The target is a DUF6966 domain-containing protein from an unclassified Arthrobacter.

Target sequence: MEILSPAAEVSALNIQQPVEEIRDEILSAAAAVRAAARLENDEWRSGVAARIEELFAGVTEAGDLRERAADCLGLYGGMGSFSDVGTELMSDAVSKLRVPLVRARAFEAE

Starting nanobody, numbered sequentially along the chain: DVQLVESGGGLVQPGGSLRLSCAASESNFGLHFFAWYRQGPGEQRELVAVITTSGGARYADSVKGRFTISRDNAKNMVYLLMSNLRPEDTAVYYCNRFVGGPWGQGTQVTVSS

Backbone model:
């Protein structure tokens, strides 16, 4: 059997996204929310996006990725205010951030 | 987190009021958003209220109109004034930076007749 481990197999075949790739997608999407929020003088979303960037900076462990993503996904339920429709630019940025957060929470590595 | 200490919980009757306090020793307190979260028996932790650096507040629908979050930047304190409490408000309440962890012990609020 030539398969070493899930992480090694992913690297060799470039099929699976490691912790750092999902983290970087979150960081990029959060930066887009931050930029949109600054253009619109939206202190709320600017502050939230900056905090998300801080939370994921330097994350290398699957457990941290999952836990921090779970914390952030609370933004999209219960309160309703973070994902409320605003401008098209902001609505798009907030929706795109949810995608890698969901993937991060569901990341299967233990 | 040792930096954020919750207090002020207790046993209260339905319709009663409590004020929770959160003491922070963080040097950049005024630059951060803060939040109260709660976790009821057998439930996941949920966001209750958030306060921005400028003092703007947002609330979960379940507590809107009954709870008030506030901050005192001079004292590095965050507060949650809970009014018209209901049995479903029974939970351990946590204070933290918004959004965040790590999580401390919290403070227990029990609403029971």

All the structures and binding effects described here are predicted by computation, and none has been measured.

The first trial makes the edit V99W in the binder's CDR3, and the modelled interaction gets much stronger. With valine here, the nanobody has no reliable placement on the target. With tryptophan it settles into a pose, the ring lying against target V48, R51, I52, L55, D71, C72 and L75. W99 also forms a backbone hydrogen bond with R51 and a hydrogen bond to the backbone of D71. This largely hydrophobic patch of helical surface probably needs more bulk than valine offers, and the indole brings both a broad face and a hydrogen-bond donor. The variant becomes the parent sequence, meaning the best design so far, on which each new edit is made and against which it is judged.

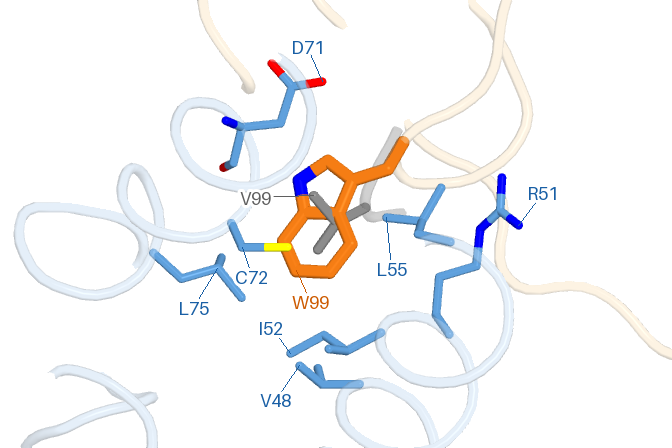
V99W, with the old side chain in gray, the new one in orange, and target V48, R51, I52, L55, D71, C72 and L75 in blue. The close-ups each come from a single predicted structure, whose polar contacts are dashed; the text goes by what most predictions agree on, which may be fewer bonds.

Next comes T52I in CDR2, which is predicted to be severely damaging. In the parent sequence, binder T52 rests against target E43 and hydrogen bonds to it. With isoleucine, the nanobody no longer has a convincing pose. Isoleucine keeps threonine's branched shape but is larger and has no hydroxyl, so it would likely put a greasy group beside a carboxylate that needs a polar partner. We keep T52.

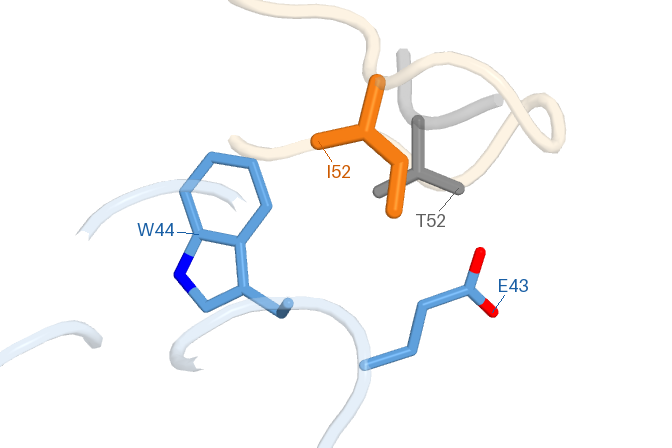
T52I beside target E43 and W44.

With S54T, further along the same loop, the modelled interaction gets weaker. Binder S54 holds target E43 through both its side chain and its backbone. Threonine keeps a hydrogen bond and adds some packing against E43, while binder V50 picks up target M79, but the backbone bond disappears. Perhaps the extra methyl group shifts the loop enough to spoil that bond. Serine stays.

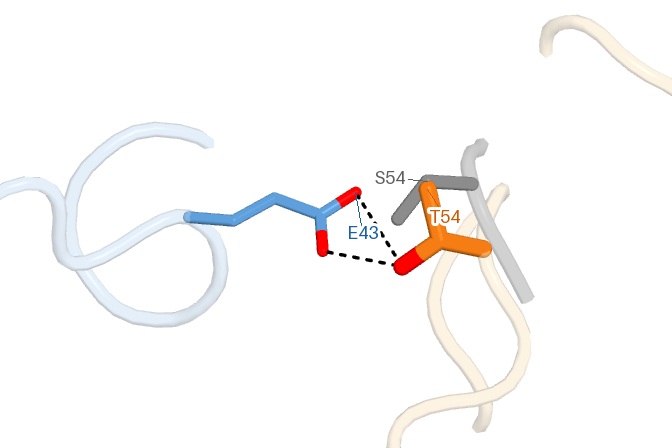
S54T next to target E43.

The edit T53E falls between those positions, and the prediction is that it does heavy damage. Binder T53 is another hydrogen-bond partner of target E43, and once it becomes glutamate no dependable pose is found. The likely chemistry is simple: a donor is removed, and a negative charge arrives next to a negative charge. The edit is dropped.

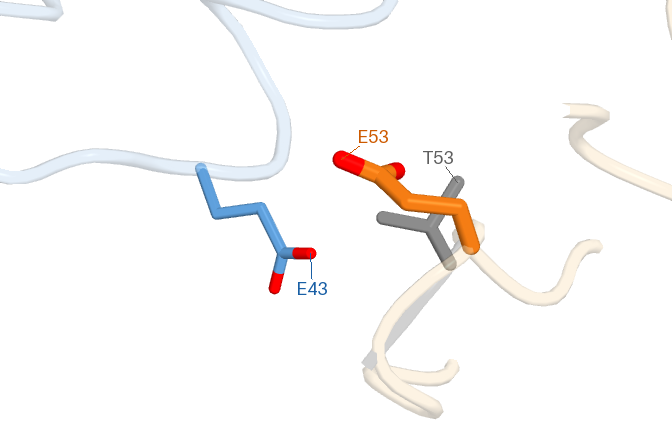
T53E near target E43, with the variant laid onto the earlier design's pose.

Back at binder position 54, S54Y makes the modelled interaction far weaker. The well-defined pose is lost, along with serine's bonds to target E43. Tyrosine has a hydroxyl too, but carries it at the far end of a large ring. Taken with the threonine result, this suggests that the loop has to sit close to E43, and that added bulk here gets in the way.

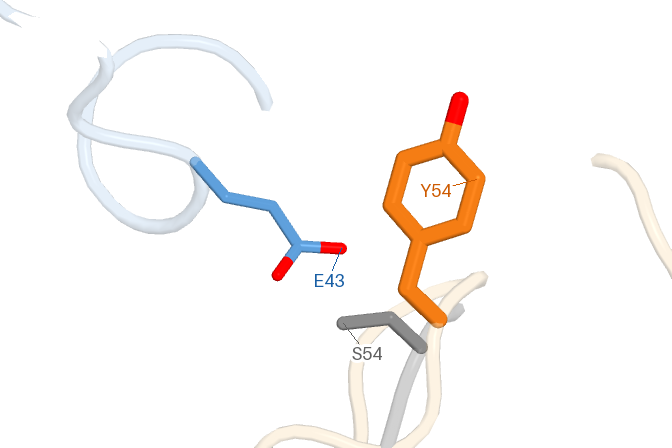
S54Y and target E43.

We move to CDR1 for F33L, an edit predicted to be very damaging. Binder F33 lies against target W44 and G47, whereas the leucine variant cannot be placed with confidence. A glycine in a helix leaves a flat, open spot, and a phenyl ring is well shaped to cover it while meeting the neighbouring tryptophan. Leucine is hydrophobic, but presumably too short and too branched to do the same. F33 remains.

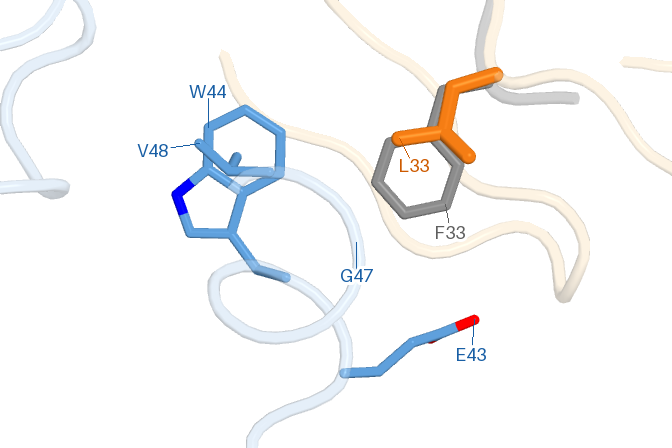
F33L with target E43, W44, G47 and V48, the variant laid onto the earlier design's pose.

Under T52H, in CDR2, the modelled interaction weakens sharply. Threonine's packing and hydrogen bond with target E43 give way to a complex with no settled arrangement. Histidine can donate a hydrogen bond, so polarity alone does not seem to be enough. Its ring probably cannot present a donor where the small hydroxyl does, and the parent sequence is unchanged.

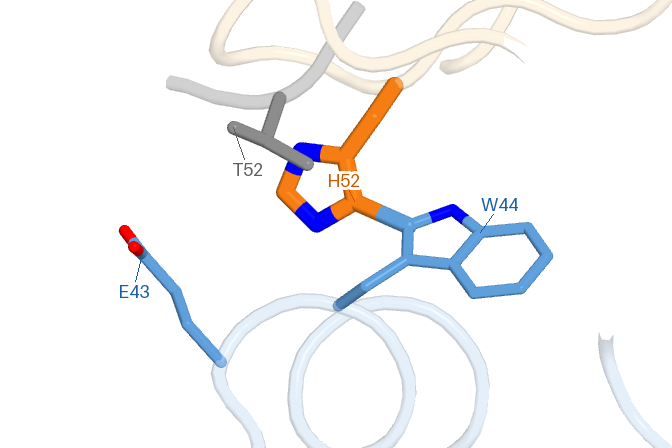
T52H alongside target E43 and W44.

The next trial, R58H in CDR2, is predicted to be strongly advantageous. Binder R58 leans on target W44 and hydrogen bonds to S81, but it also brings its positive charge close to target R45. Histidine keeps the W44 contact without that pairing of like charges, though the S81 bond is absent in this model. Elsewhere, binder V50 now meets target M79, binder D61 hydrogen bonds to the backbone of target G80, and binder F98 packs against target R51. A reasonable inference is that a shorter, mostly neutral side chain relieves repulsion and lets the whole surface seat better. H58 joins W99 in the parent sequence.

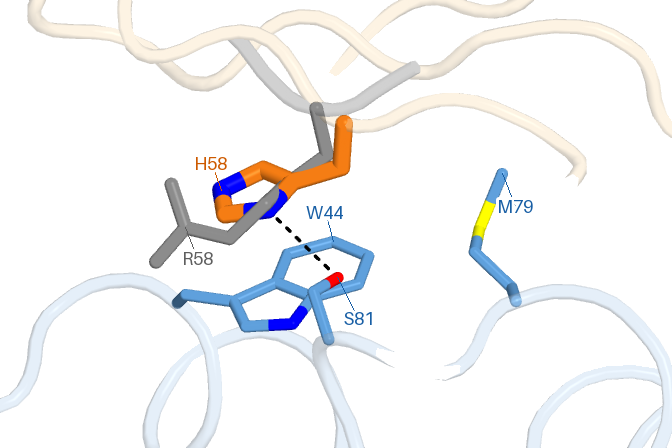
R58H among target W44, M79 and S81.

Now W99N, in CDR3, and the modelled interaction becomes much weaker. Tryptophan's packing across the patch from target V48 to L75 is gone, as is the backbone bond with R51. The nanobody adopts a different pose, in which N99 touches target A31. Asparagine is polar where valine is hydrophobic, but both are small, which supports the idea that the large ring anchors the binder at this site. We retain W99.

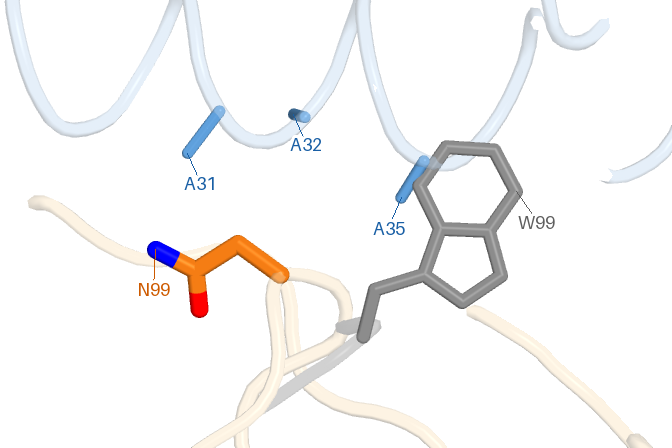
W99N near target A31, A32 and A35, with the old binder laid onto the new pose.

R97K, also in CDR3, conserves the charge and is predicted to be highly damaging. Binder R97 forms a salt bridge with target E54, despite lying near the like charge of target R51. Lysine makes no lasting contact with the target. Arginine reaches slightly further and spreads its charge over a flat group well matched to a carboxylate, and that geometry may be what holds the bridge together. The arginine is kept.

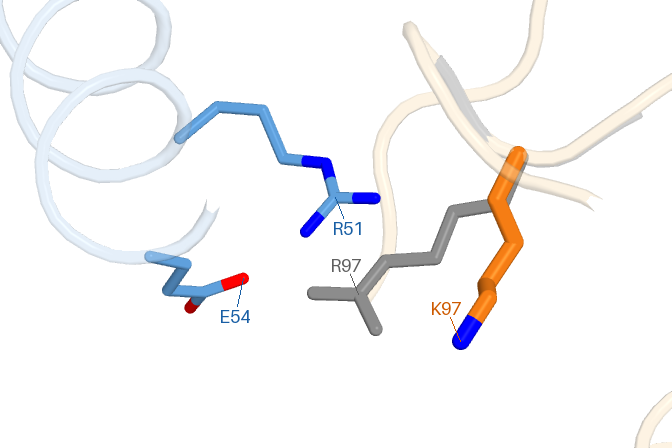
R97K with target R51 and E54.

At the same position, R97T also leaves the modelled interaction far weaker. Threonine removes the like-charge pairing with target R51, but it loses the salt bridge to E54 and finds no stable contact in its place. Apparently the bridge is worth more than the repulsion costs. Compare this with binder position 58, where the arginine had no salt bridge to offset its awkward neighbour.

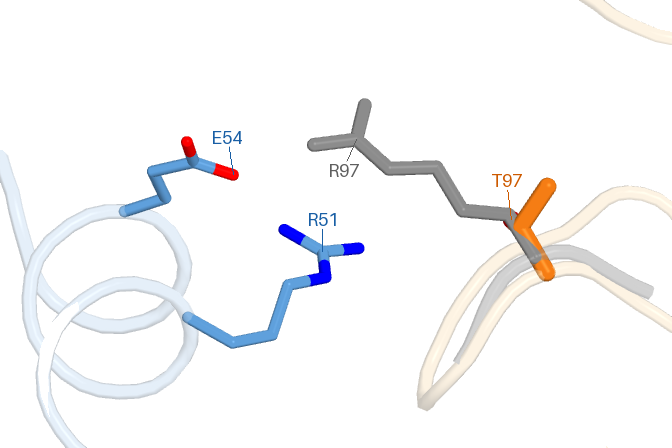
R97T with target R51 and E54.

Returning to CDR2, T52W is predicted to do serious damage. The threonine's contacts with target E43 are lost, and again no credible pose emerges. Isoleucine, histidine and tryptophan differ widely in chemistry, but all are larger than threonine and all lack its hydroxyl. The position seems to call for a compact hydrogen-bond donor, although these variants cannot separate the role of size from that of the hydroxyl.

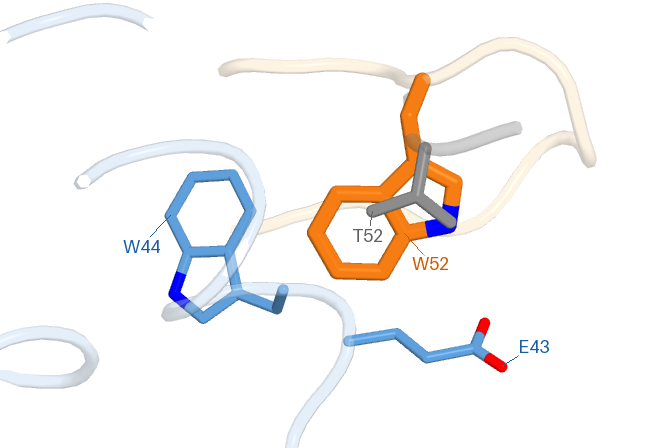
T52W beside target E43 and W44.

When we try F33M in CDR1, the modelled interaction gets a great deal weaker. The ring's packing on target W44 and G47 is lost, and the binder's placement becomes uncertain. Methionine is longer and more flexible than leucine, yet it fares no better as a substitute. Both results point to a need for a flat aromatic surface, so phenylalanine stays.

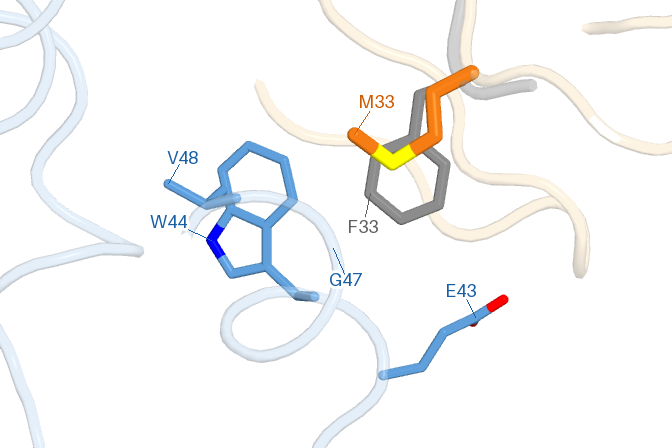
F33M with target E43, W44, G47 and V48, the variant laid onto the earlier design's pose.

The CDR3 edit F98L is predicted to be advantageous. Binder F98 packs against target V48 and R51 and has a backbone hydrogen bond with R51. Leucine keeps that bond and gives up the packing. Meanwhile, the neighbouring W99 recovers its hydrogen bond to the backbone of target D71, which had dropped out of the parent's model. The contacts at position 98 do not themselves explain the gain, but a smaller neighbour may let the tryptophan sit more comfortably. L98 is carried into the parent sequence.

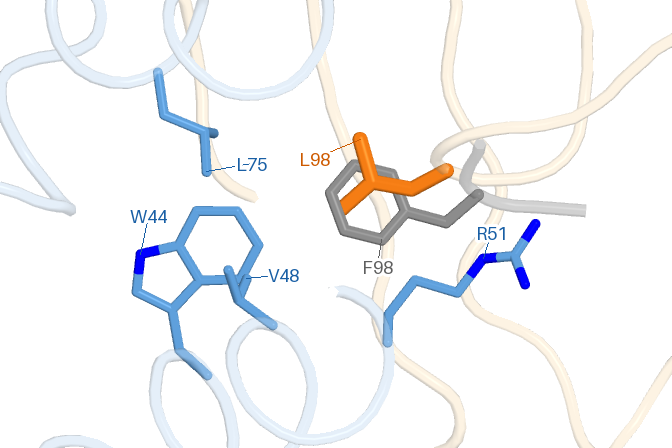
F98L amid target W44, V48, R51 and L75.

N28D, in CDR1, is predicted to be tolerated, with essentially no change. Neither the asparagine nor the aspartate keeps up any contact with the target, so the added negative charge seems to have little to act on. The parent sequence keeps N28.

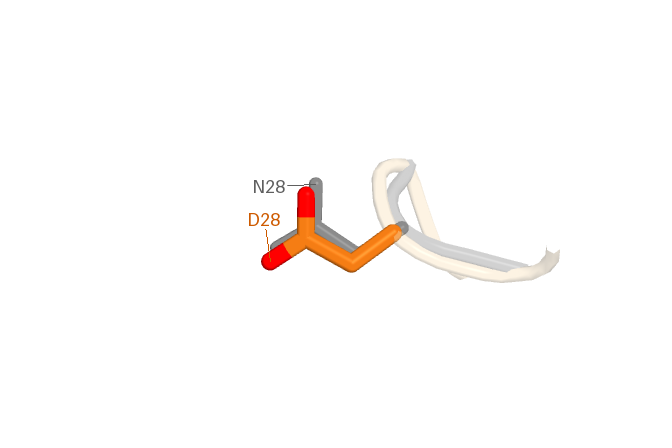
N28D, with no target residue close enough to be drawn.

With G100F, in CDR3, the modelled interaction weakens. Binder G100 only grazes target R51, while phenylalanine packs against target L55. That new hydrophobic contact does not explain the decline. One possibility is that the loop depends on glycine's flexibility or small size right beside W99. Glycine is retained.

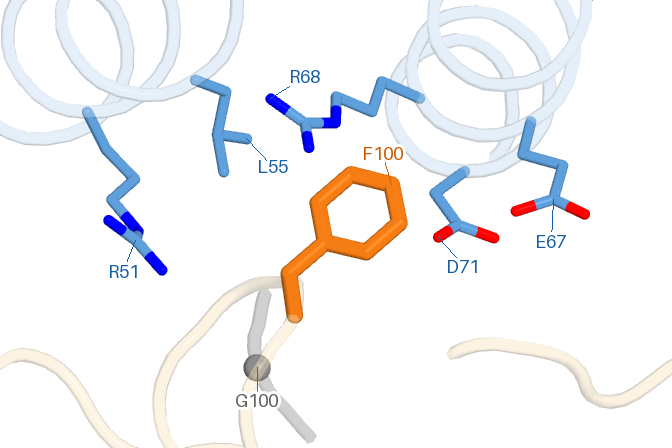
G100F with target R51, L55, E67, R68 and D71.

For Y59M, in CDR2, the modelled interaction stays about the same. Tyrosine and methionine each just brush target M79, which suggests that this side chain contributes little to the interface. The edit is not adopted.

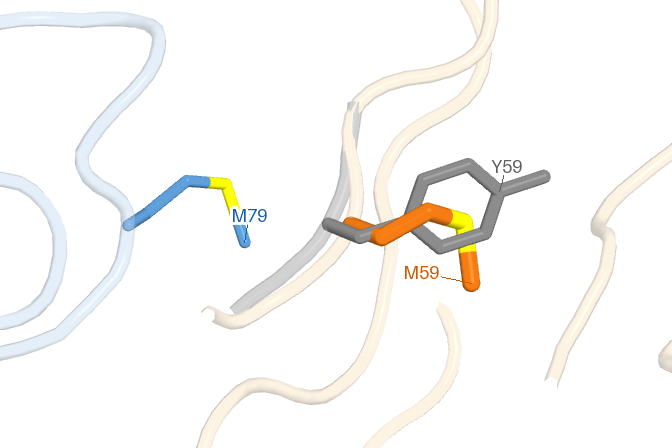
Y59M near target M79.

The best design overall therefore carries V99W/R58H/F98L. It has a confidently modelled interface and is predicted to interact far more strongly than the starting nanobody.

Its sequence is: DVQLVESGGGLVQPGGSLRLSCAASESNFGLHFFAWYRQGPGEQRELVAVITTSGGAHYADSVKGRFTISRDNAKNMVYLLMSNLRPEDTAVYYCNRLWGGPWGQGTQVTVSS

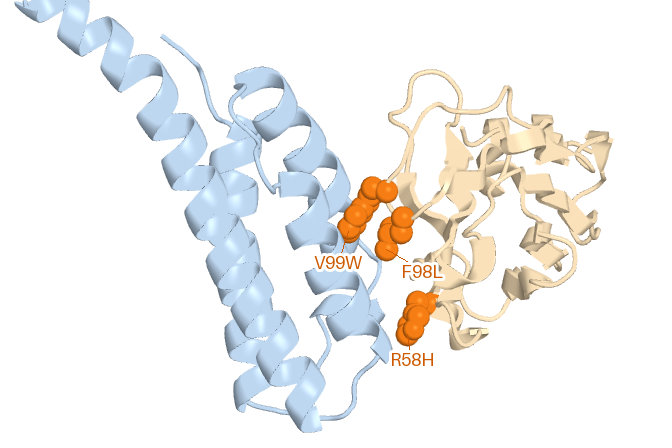
The whole final complex, with the target in pale blue, the binder in pale orange, and the side chains that differ from the start as orange spheres.

So what does this target want from a binder? The predictions favor, first, a large aromatic anchor at binder position 99, where tryptophan covers the patch around target V48, I52, L55 and L75 and hydrogen bonds with R51 and D71. Around it, they favor arginine at 97 for the salt bridge to target E54, leucine over phenylalanine at 98, and glycine at 100.

At target E43, they favor the small hydroxyl side chains of binder T52, T53 and S54. Target W44 is best met by binder F33, which also covers G47, and by binder H58, which in the final model hydrogen bonds to target S81 as well. Binder L47 and V50 add hydrophobic contact with target M79, and binder D61 bonds to the backbone of target G78 and G80, though these binder positions were never varied. Binder positions 28 and 59 look permissive, on the evidence of one substitution each.

The predictions argue against bulk or negative charge in the loop facing target E43, against arginine at 58 near target R45, and against small side chains at 99. They also warn against trusting a swap because it looks conservative: leucine for F33, threonine for S54 and lysine for R97 all weaken the modelled interaction.